The target is a UspA domain-containing protein.

Target sequence: MTTLSHMLLLYDGTAESQAALSRCKQLSLALKAHVDVVSVVDPDSANANCAGMLSELAYAYLEELGRRTLSTAVDELIQHGVTAHGYLSVGCKADAIFRHAVSSPPDIVVIGHRLQRGLARWWRERPVHVDLADRLRGSTIVTVTLPDA

Starting nanobody, numbered sequentially along its chain: QVQLVESGGGSVQAGGSLRLSCAASGNTYSIAAMGWFRQAPGKEREGVAALTVYHGRPYYADSVKGRFTVSLDNAKNTVYLQMNSLKPEDTALYYCAAARIPSYGGFRRVSAYDYWGQGTQVTVSA

Here is the predicted structure of the unmutated complex.
Amino acid sequence: MTTLSHMLLLYDGTAESQAALSRCKQLSLALKAHVDVVSVVDPDSANANCAGMLSELAYAYLEELGRRTLSTAVDELIQHGVTAHGYLSVGCKADAIFRHAVSSPPDIVVIGHRLQRGLARWWRERPVHVDLADRLRGSTIVTVTLPDA
Amino acid sequence: QVQLVESGGGSVQAGGSLRLSCAASGNTYSIAAMGWFRQAPGKEREGVAALTVYHGRPYYADSVKGRFTVSLDNAKNTVYLQMNSLKPEDTALYYCAAARIPSYGGFRRVSAYDYWGQGTQVTVSA
């Protein structure tokens, strides 16, 4: 039958991931695919947001906030007739997607990306789609790109 | 609105086995993980085992690895905990839990689960 029935979406509530969600919704309806939505809590970014808090309670709180953000995306997909489930992870986005993909290999991975200019781009983390290309051979990767602000 | 009902608890001598069951009903298609927790008197509730419903990946606490096995019967919406080589320190009230959105780093954290059963007692005598 069809071989494009499983999609994986990376979502973190940013504008680029919201654009990816919208495209993922269109694709999943067209392909009659189910969607796994993966959201990531980055411990380094979480520590900065919590002013250096490292307690177990602080991490649990930040995971709950990430879970709420992820629930919004999952609910939007379900409301439009898409079969969707959400999964939260801690750490690097590429590692989280790879860890999930080992247990449930997707046919299509959808990610959002915003072009950045200057030193901020150079000194920040690599774009997640570059990390995915290194690690997920054989998957179709769809990048939804927003222009630079 | 998911309801969880545990069964299979009881008393057994050390070295024995028990199998716990947890039947889920209601809006179960929204559930992506199910797990088992336990609470001994005077202690905090701790995660024992969990699995992702749609992918079937199990996770275990170190204290039970090799002795406990979690499994799922999709047709019955029922998760099981097979407990072998039971020790007196396994004595606790065992809870079933279910999550809409599981966390890979937190599958044993209480805060990761949305629905809870009432618990079934397991008592292991020396």

All structures and binding effects described here come from computation, and none has been measured at the bench.

Round 1 makes the nanobody edits R100N, I101V and S111Y in CDR3. R100 forms a salt bridge with target D75, I101 rests against target R67, L70, S71 and G86, and S111 grazes target A60 and R67. The predicted effect is strongly negative, and no reliable complex emerges. Losing the charge pair may contribute, though the three edits cannot be separated.

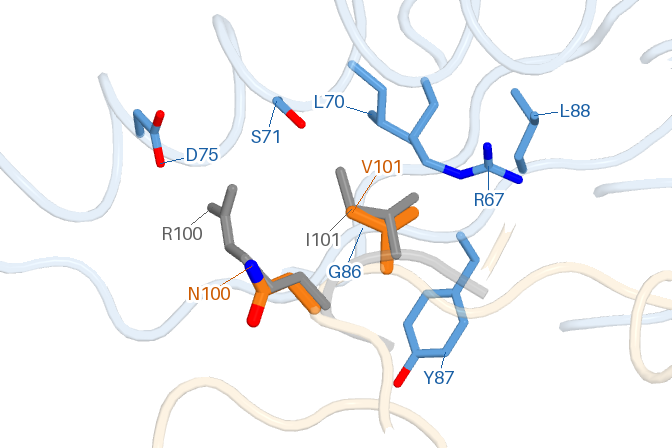
I101V and R100N overlaid on the earlier pose near target L70, S71 and D75, with old side chains gray, new ones orange and target residues blue. Throughout, dashed lines are the polar contacts of just the one model drawn; the text counts only contacts that most of the models share.

Round 2 returns to the starting sequence, still the working design, for H55A, R57H and R109N. H55 hydrogen-bonds to target D36, Y87 and S104, R57 leans on target S103, and R109 pairs with target E63. Together they have a large negative predicted effect. The nanobody cannot be placed reliably, perhaps because hydrogen bonds and a salt bridge disappear at once.

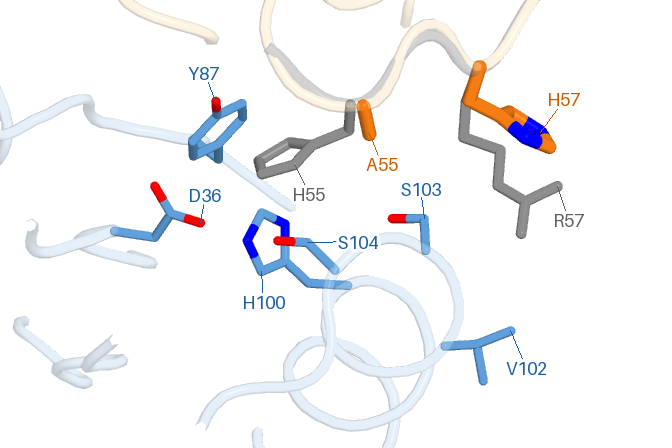
H55A and R57H overlaid on the earlier pose beside target D36, Y87, S103 and S104.

Round 3 combines H55T, R100S and A112Y, changing the partners of target D36 and D75 and an alanine that brushes target R67. The predicted effect is sharply negative, with no dependable pose. Threonine and serine may be too short to reach those aspartates.

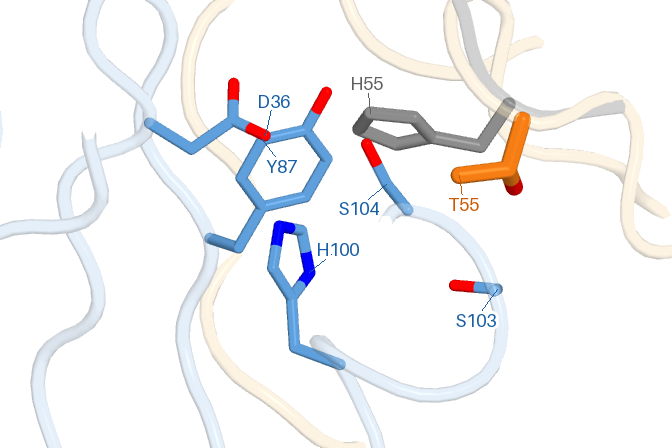
H55T overlaid on the earlier pose near target D36, Y87 and S104.

Round 4 tries R57N, I101V and S103I. R57 contacts target S103 and I101 the target helix around L70, while the nanobody's own S103 hydrogen-bonds to target E63 and touches target L88. The prediction is strongly negative and leaves the binding mode uncertain. One possible cost is that isoleucine has no hydroxyl to offer the glutamate.

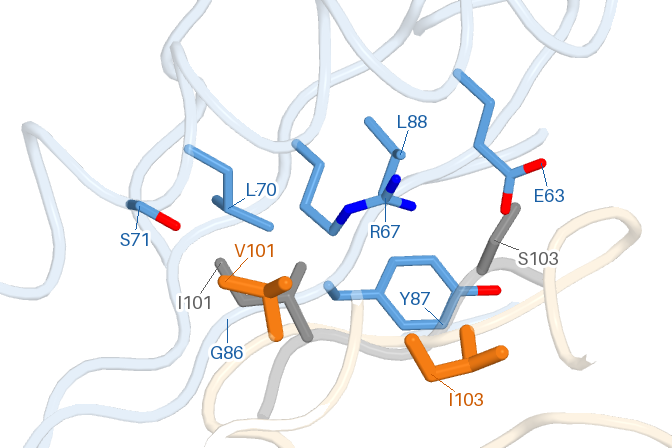
I101V and S103I with target E63, R67, L70 and L88.

Round 5 brings Y29I, I101T and Y104H. Y29 makes a backbone hydrogen bond to target H85, and I101 sits against the helix. Y104 lies on target Y87 and H100, hydrogen-bonds to the latter and pairs backbones with target L88. The predicted effect is neutral, so the working design stays. H104 keeps both hydrogen bonds, T101 retains only target L70, and I29 reaches target I78, while nanobody H55 loses some contact. The preserved bonds and new packing may offset the losses.

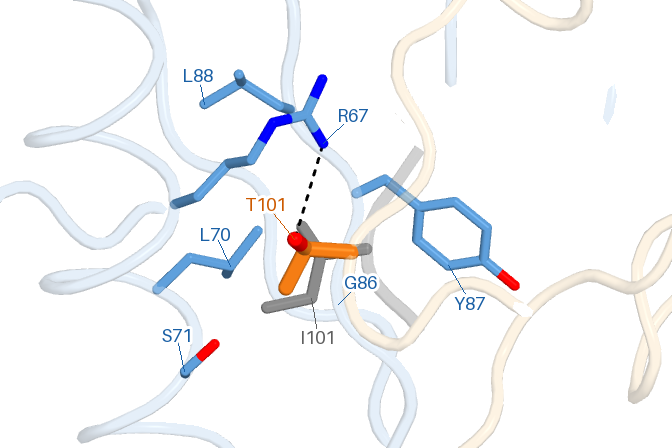
I101T among target R67, L70, S71 and G86.

In round 6 the edits are Y29L, Y54W and R100E. Both tyrosines hydrogen-bond to target H85, Y29 through its backbone, and R100 pairs with target D75. A large negative effect is predicted, without a trustworthy pose. Glutamate could repel the aspartate, and tryptophan could crowd the histidine.

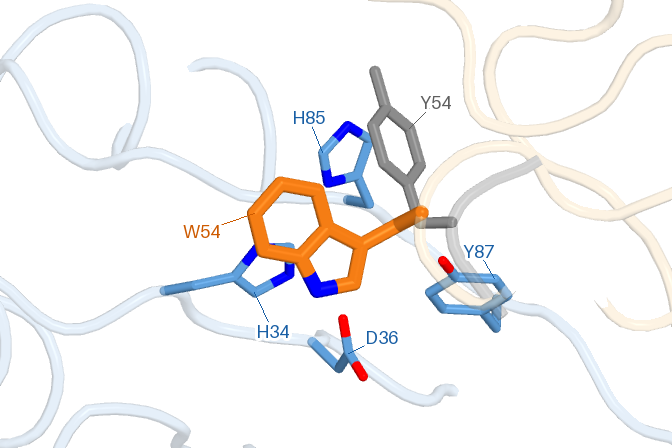
Y54W beside target H34, D36, H85 and Y87.

Round 7 tests Y29S, R100D and G106E, at the partners of target H85 and D75 and a glycine just touching target E63. The predicted effect is heavily negative. No clear complex forms in the model, but acids placed near two target carboxylates would plausibly be repelled.

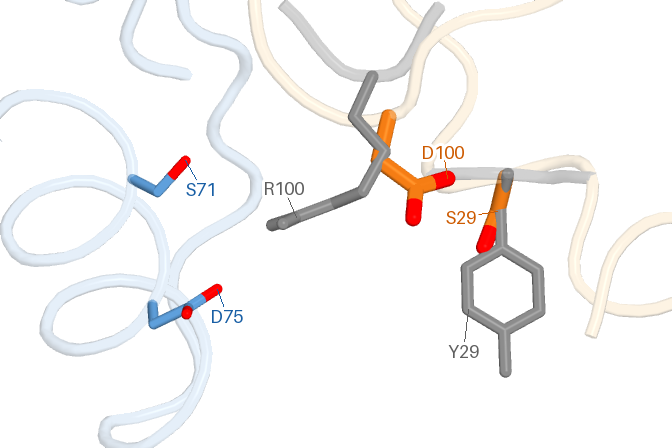
Y29S and R100D overlaid on the earlier pose near target S71 and D75.

Round 8 introduces S30R, P102L and A112G. S30 has no steady partner, P102 touches target Y87 and pairs backbones with target L88, and A112 grazes target R67. The predicted effect is positive, and this becomes the working design. R30 forms a salt bridge with target D75, L102 adds a backbone bond to target G86, and the G112 backbone bonds to target R67, although nanobody H55 loses its packing against target Y87 and its bond to target S104. Replacing proline frees an amide hydrogen, which probably extends pairing along the target strand, but any of the three edits could contribute.

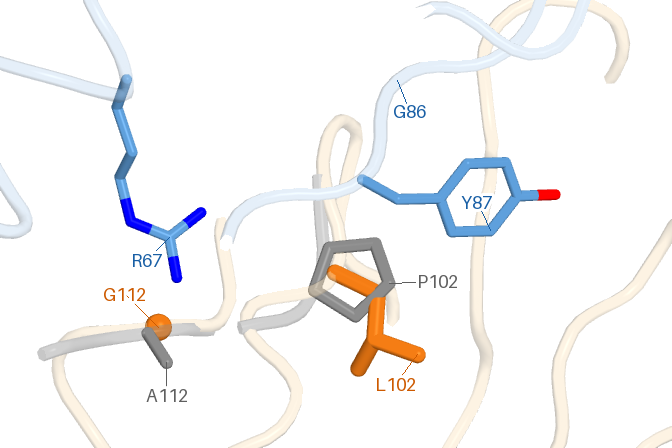
P102L and A112G with target R67, G86 and Y87.

Round 9 applies Y54F, H55N and G112S. Y54 now rests on target H34 and H85, H55 hydrogen-bonds to target D36, and G112 bonds to target R67. The predicted effect is strongly negative. F54 shifts to target Y87 and S104, N55 and S112 make only glancing contacts, and packing is lost at nanobody Y29, T52 and Y104. The missing hydrogen bonds may have helped seat the loops.

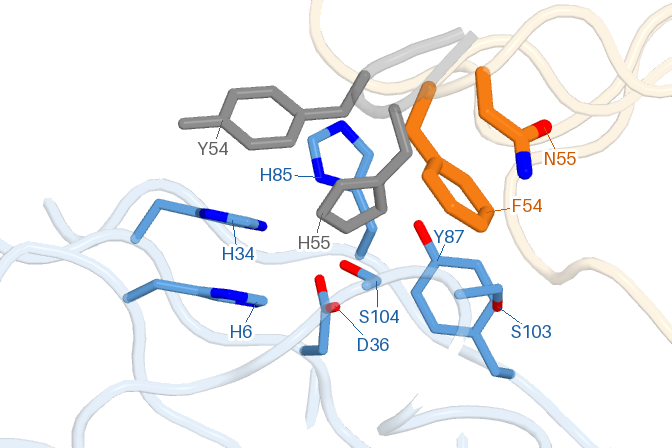
Y54F and H55N near target H34, D36, H85 and Y87.

Round 10 makes R100G, I101T and Y104W. In this working design R100 only skims target S71 and G86, I101 holds the helix, and Y104 lies on target Y87 and H100. The predicted effect is large and negative, with no reliable placement. R100's sparse contacts do not explain it; glycine might loosen the loop, or tryptophan might fit poorly.

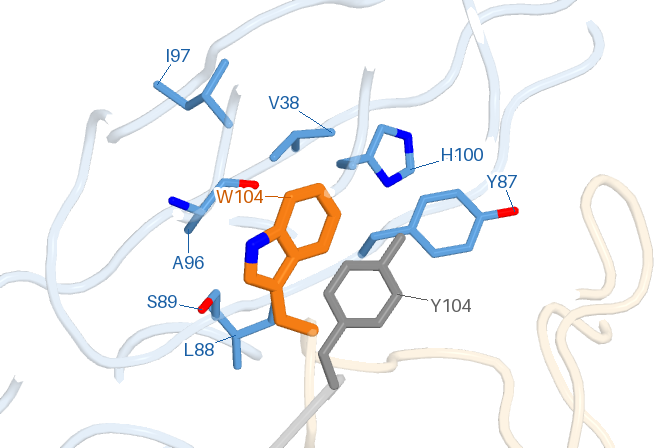
Y104W overlaid on the earlier pose near target Y87, L88 and H100.

Round 11 combines Y29R, A32T and I101V. Y29 contacts target I78 and H85, A32 touches target H85, and I101 packs against the helix while its backbone bonds to target R67. The prediction is essentially unchanged, and the edits are dropped. T32 adds contact with target Y87 and a hydrogen bond to the target G86 backbone, but R29 scarcely reaches target I78 and V101 loses target R67. Gains and losses seem to cancel.

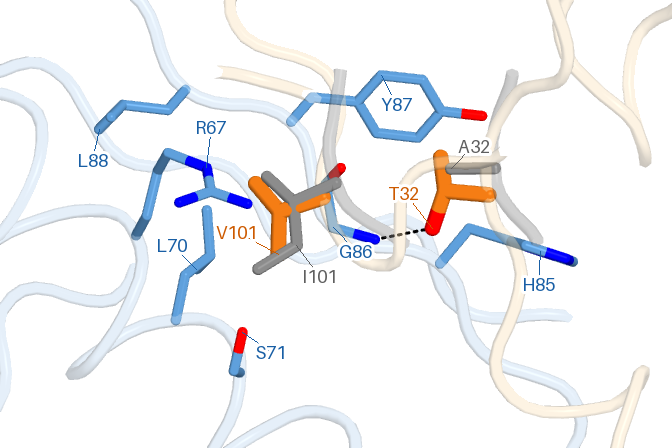
I101V and A32T with target L70, H85, G86 and Y87.

Round 12 tries Y54R, I101L and Y104K, replacing side chains that lie against target H34 and H85, the helix, and target Y87 and H100, respectively. The predicted effect is steeply negative, and the pose is unresolved. Flexible cations are probably poor substitutes for rings on these aromatic surfaces.

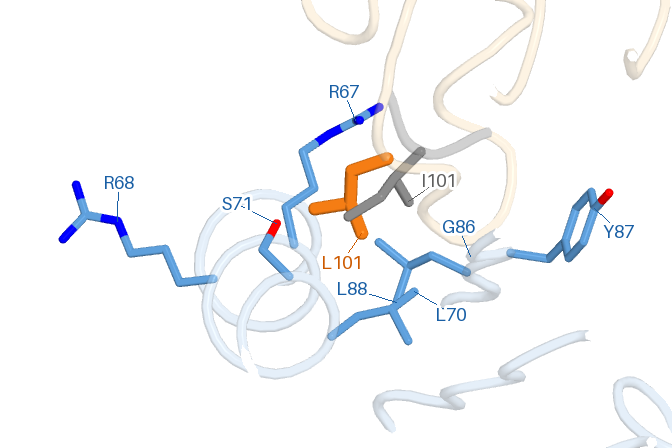
I101L overlaid on the earlier pose among target R67, L70 and S71.

Round 13 brings R30F, I31V and I101E. R30 pairs with target D75, I31 brushes target H85, and I101 covers target L70 and its neighbors. A strongly negative effect is predicted, with no convincing complex. Removing a salt bridge and pressing a carboxylate against leucine are both plausible costs.

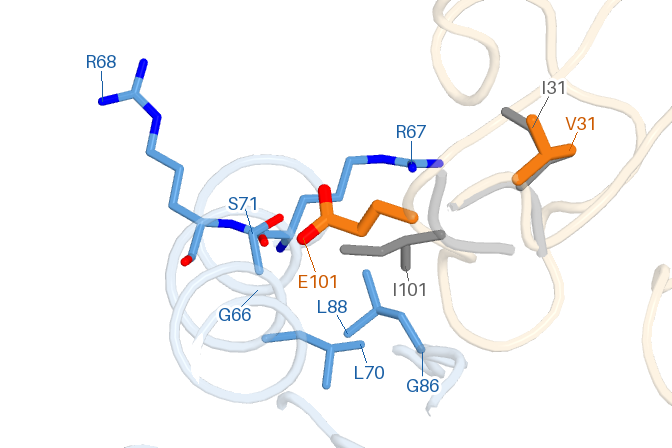
I101E and I31V overlaid on the earlier pose near target R67, L70 and G86.

Round 14 tests A32T, I101V and L102F. A32 touches target H85, I101 meets the helix, and L102 rests on target Y87 while pairing backbones with target G86 and L88. The predicted effect is positive, and all three enter the working design. T32 again bonds to the target G86 backbone, V101 keeps the helix packing, and F102 preserves the strand pairing. Elsewhere, nanobody R30, H55 and G106 gain contacts with target I78, S104 and E63, respectively. Phenylalanine may suit target Y87 better than leucine does, but round 11 also changed Y29, so that comparison does not isolate L102F.

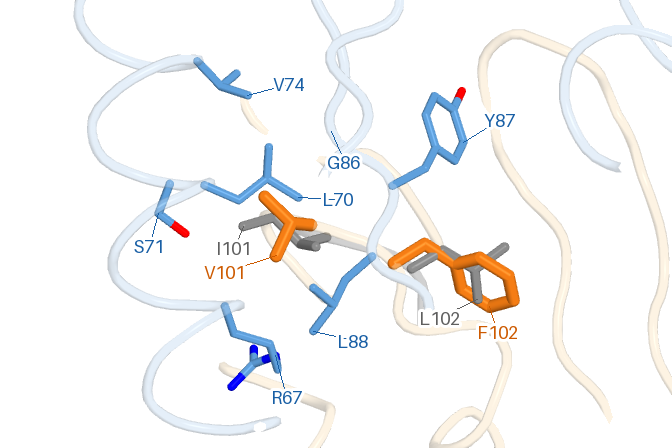
I101V and L102F with target L70, G86, Y87 and L88.

Round 15 makes Y29W, R100L and R109Y. Y29 touches target I78, while R100 and R109 form salt bridges with target D75 and E63. The predicted effect is markedly negative, with no credible pose. Giving up both charge pairs is a likely cause of so large a drop.

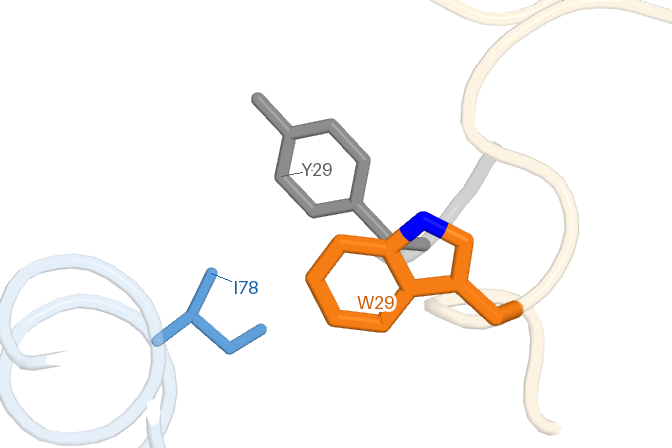
Y29W beside target I78.

Round 16 applies Y29S, R57Q and V101Y, at residues touching target I78, target S103 and the helix, respectively. The predicted effect is neutral, leaving the working design in place. Y101 extends to target V74, Q57 still touches target S103, and S29 makes little contact. Nanobody R109 gains a salt bridge with target E56 as R100 loses its bridge to target D75, so the changes may balance.

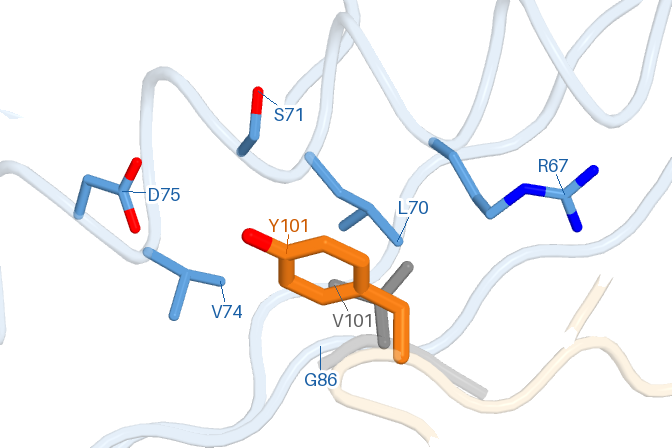
V101Y against target R67, L70, S71 and V74.

The best design overall comes from round 14. It carries S30R, A32T, I101V, P102F and A112G, whose combined predicted effect relative to the start is strongly positive.

Final sequence: QVQLVESGGGSVQAGGSLRLSCAASGNTYRITAMGWFRQAPGKEREGVAALTVYHGRPYYADSVKGRFTVSLDNAKNTVYLQMNSLKPEDTALYYCAAARVFSYGGFRRVSGYDYWGQGTQVTVSA

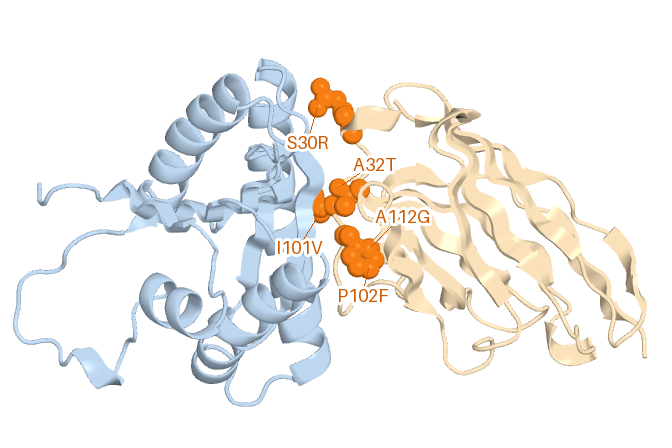
The final complex, with the target pale blue, the nanobody pale orange and side chains that differ from the start as orange spheres.

The predictions favor a CDR3 that pairs its backbone with the target strand at G86 and L88. In the best design, nanobody position 102 supplies a free amide and a ring against target Y87, T32 bonds to the same strand, and position 104 hydrogen-bonds to target H100, as either tyrosine or histidine can. Position 101 needs to meet the helix around target L70; isoleucine and valine serve, with threonine and tyrosine tolerated in some combinations.

Around that core, the predictions favor nanobody arginines at 30, 100 and 109, facing target D75 and E63. They also favor keeping nanobody Y54 against target H85, H55 on target D36, S103 on target E63 and G112 by target R67, while position 29 is more permissive. Acids near the target's carboxylates and cations in place of the interface rings appear best avoided. Every round replacing nanobody R100, R109, Y54 or H55 has a strongly negative predicted effect, although edits always come in groups, so each individual preference remains an inference.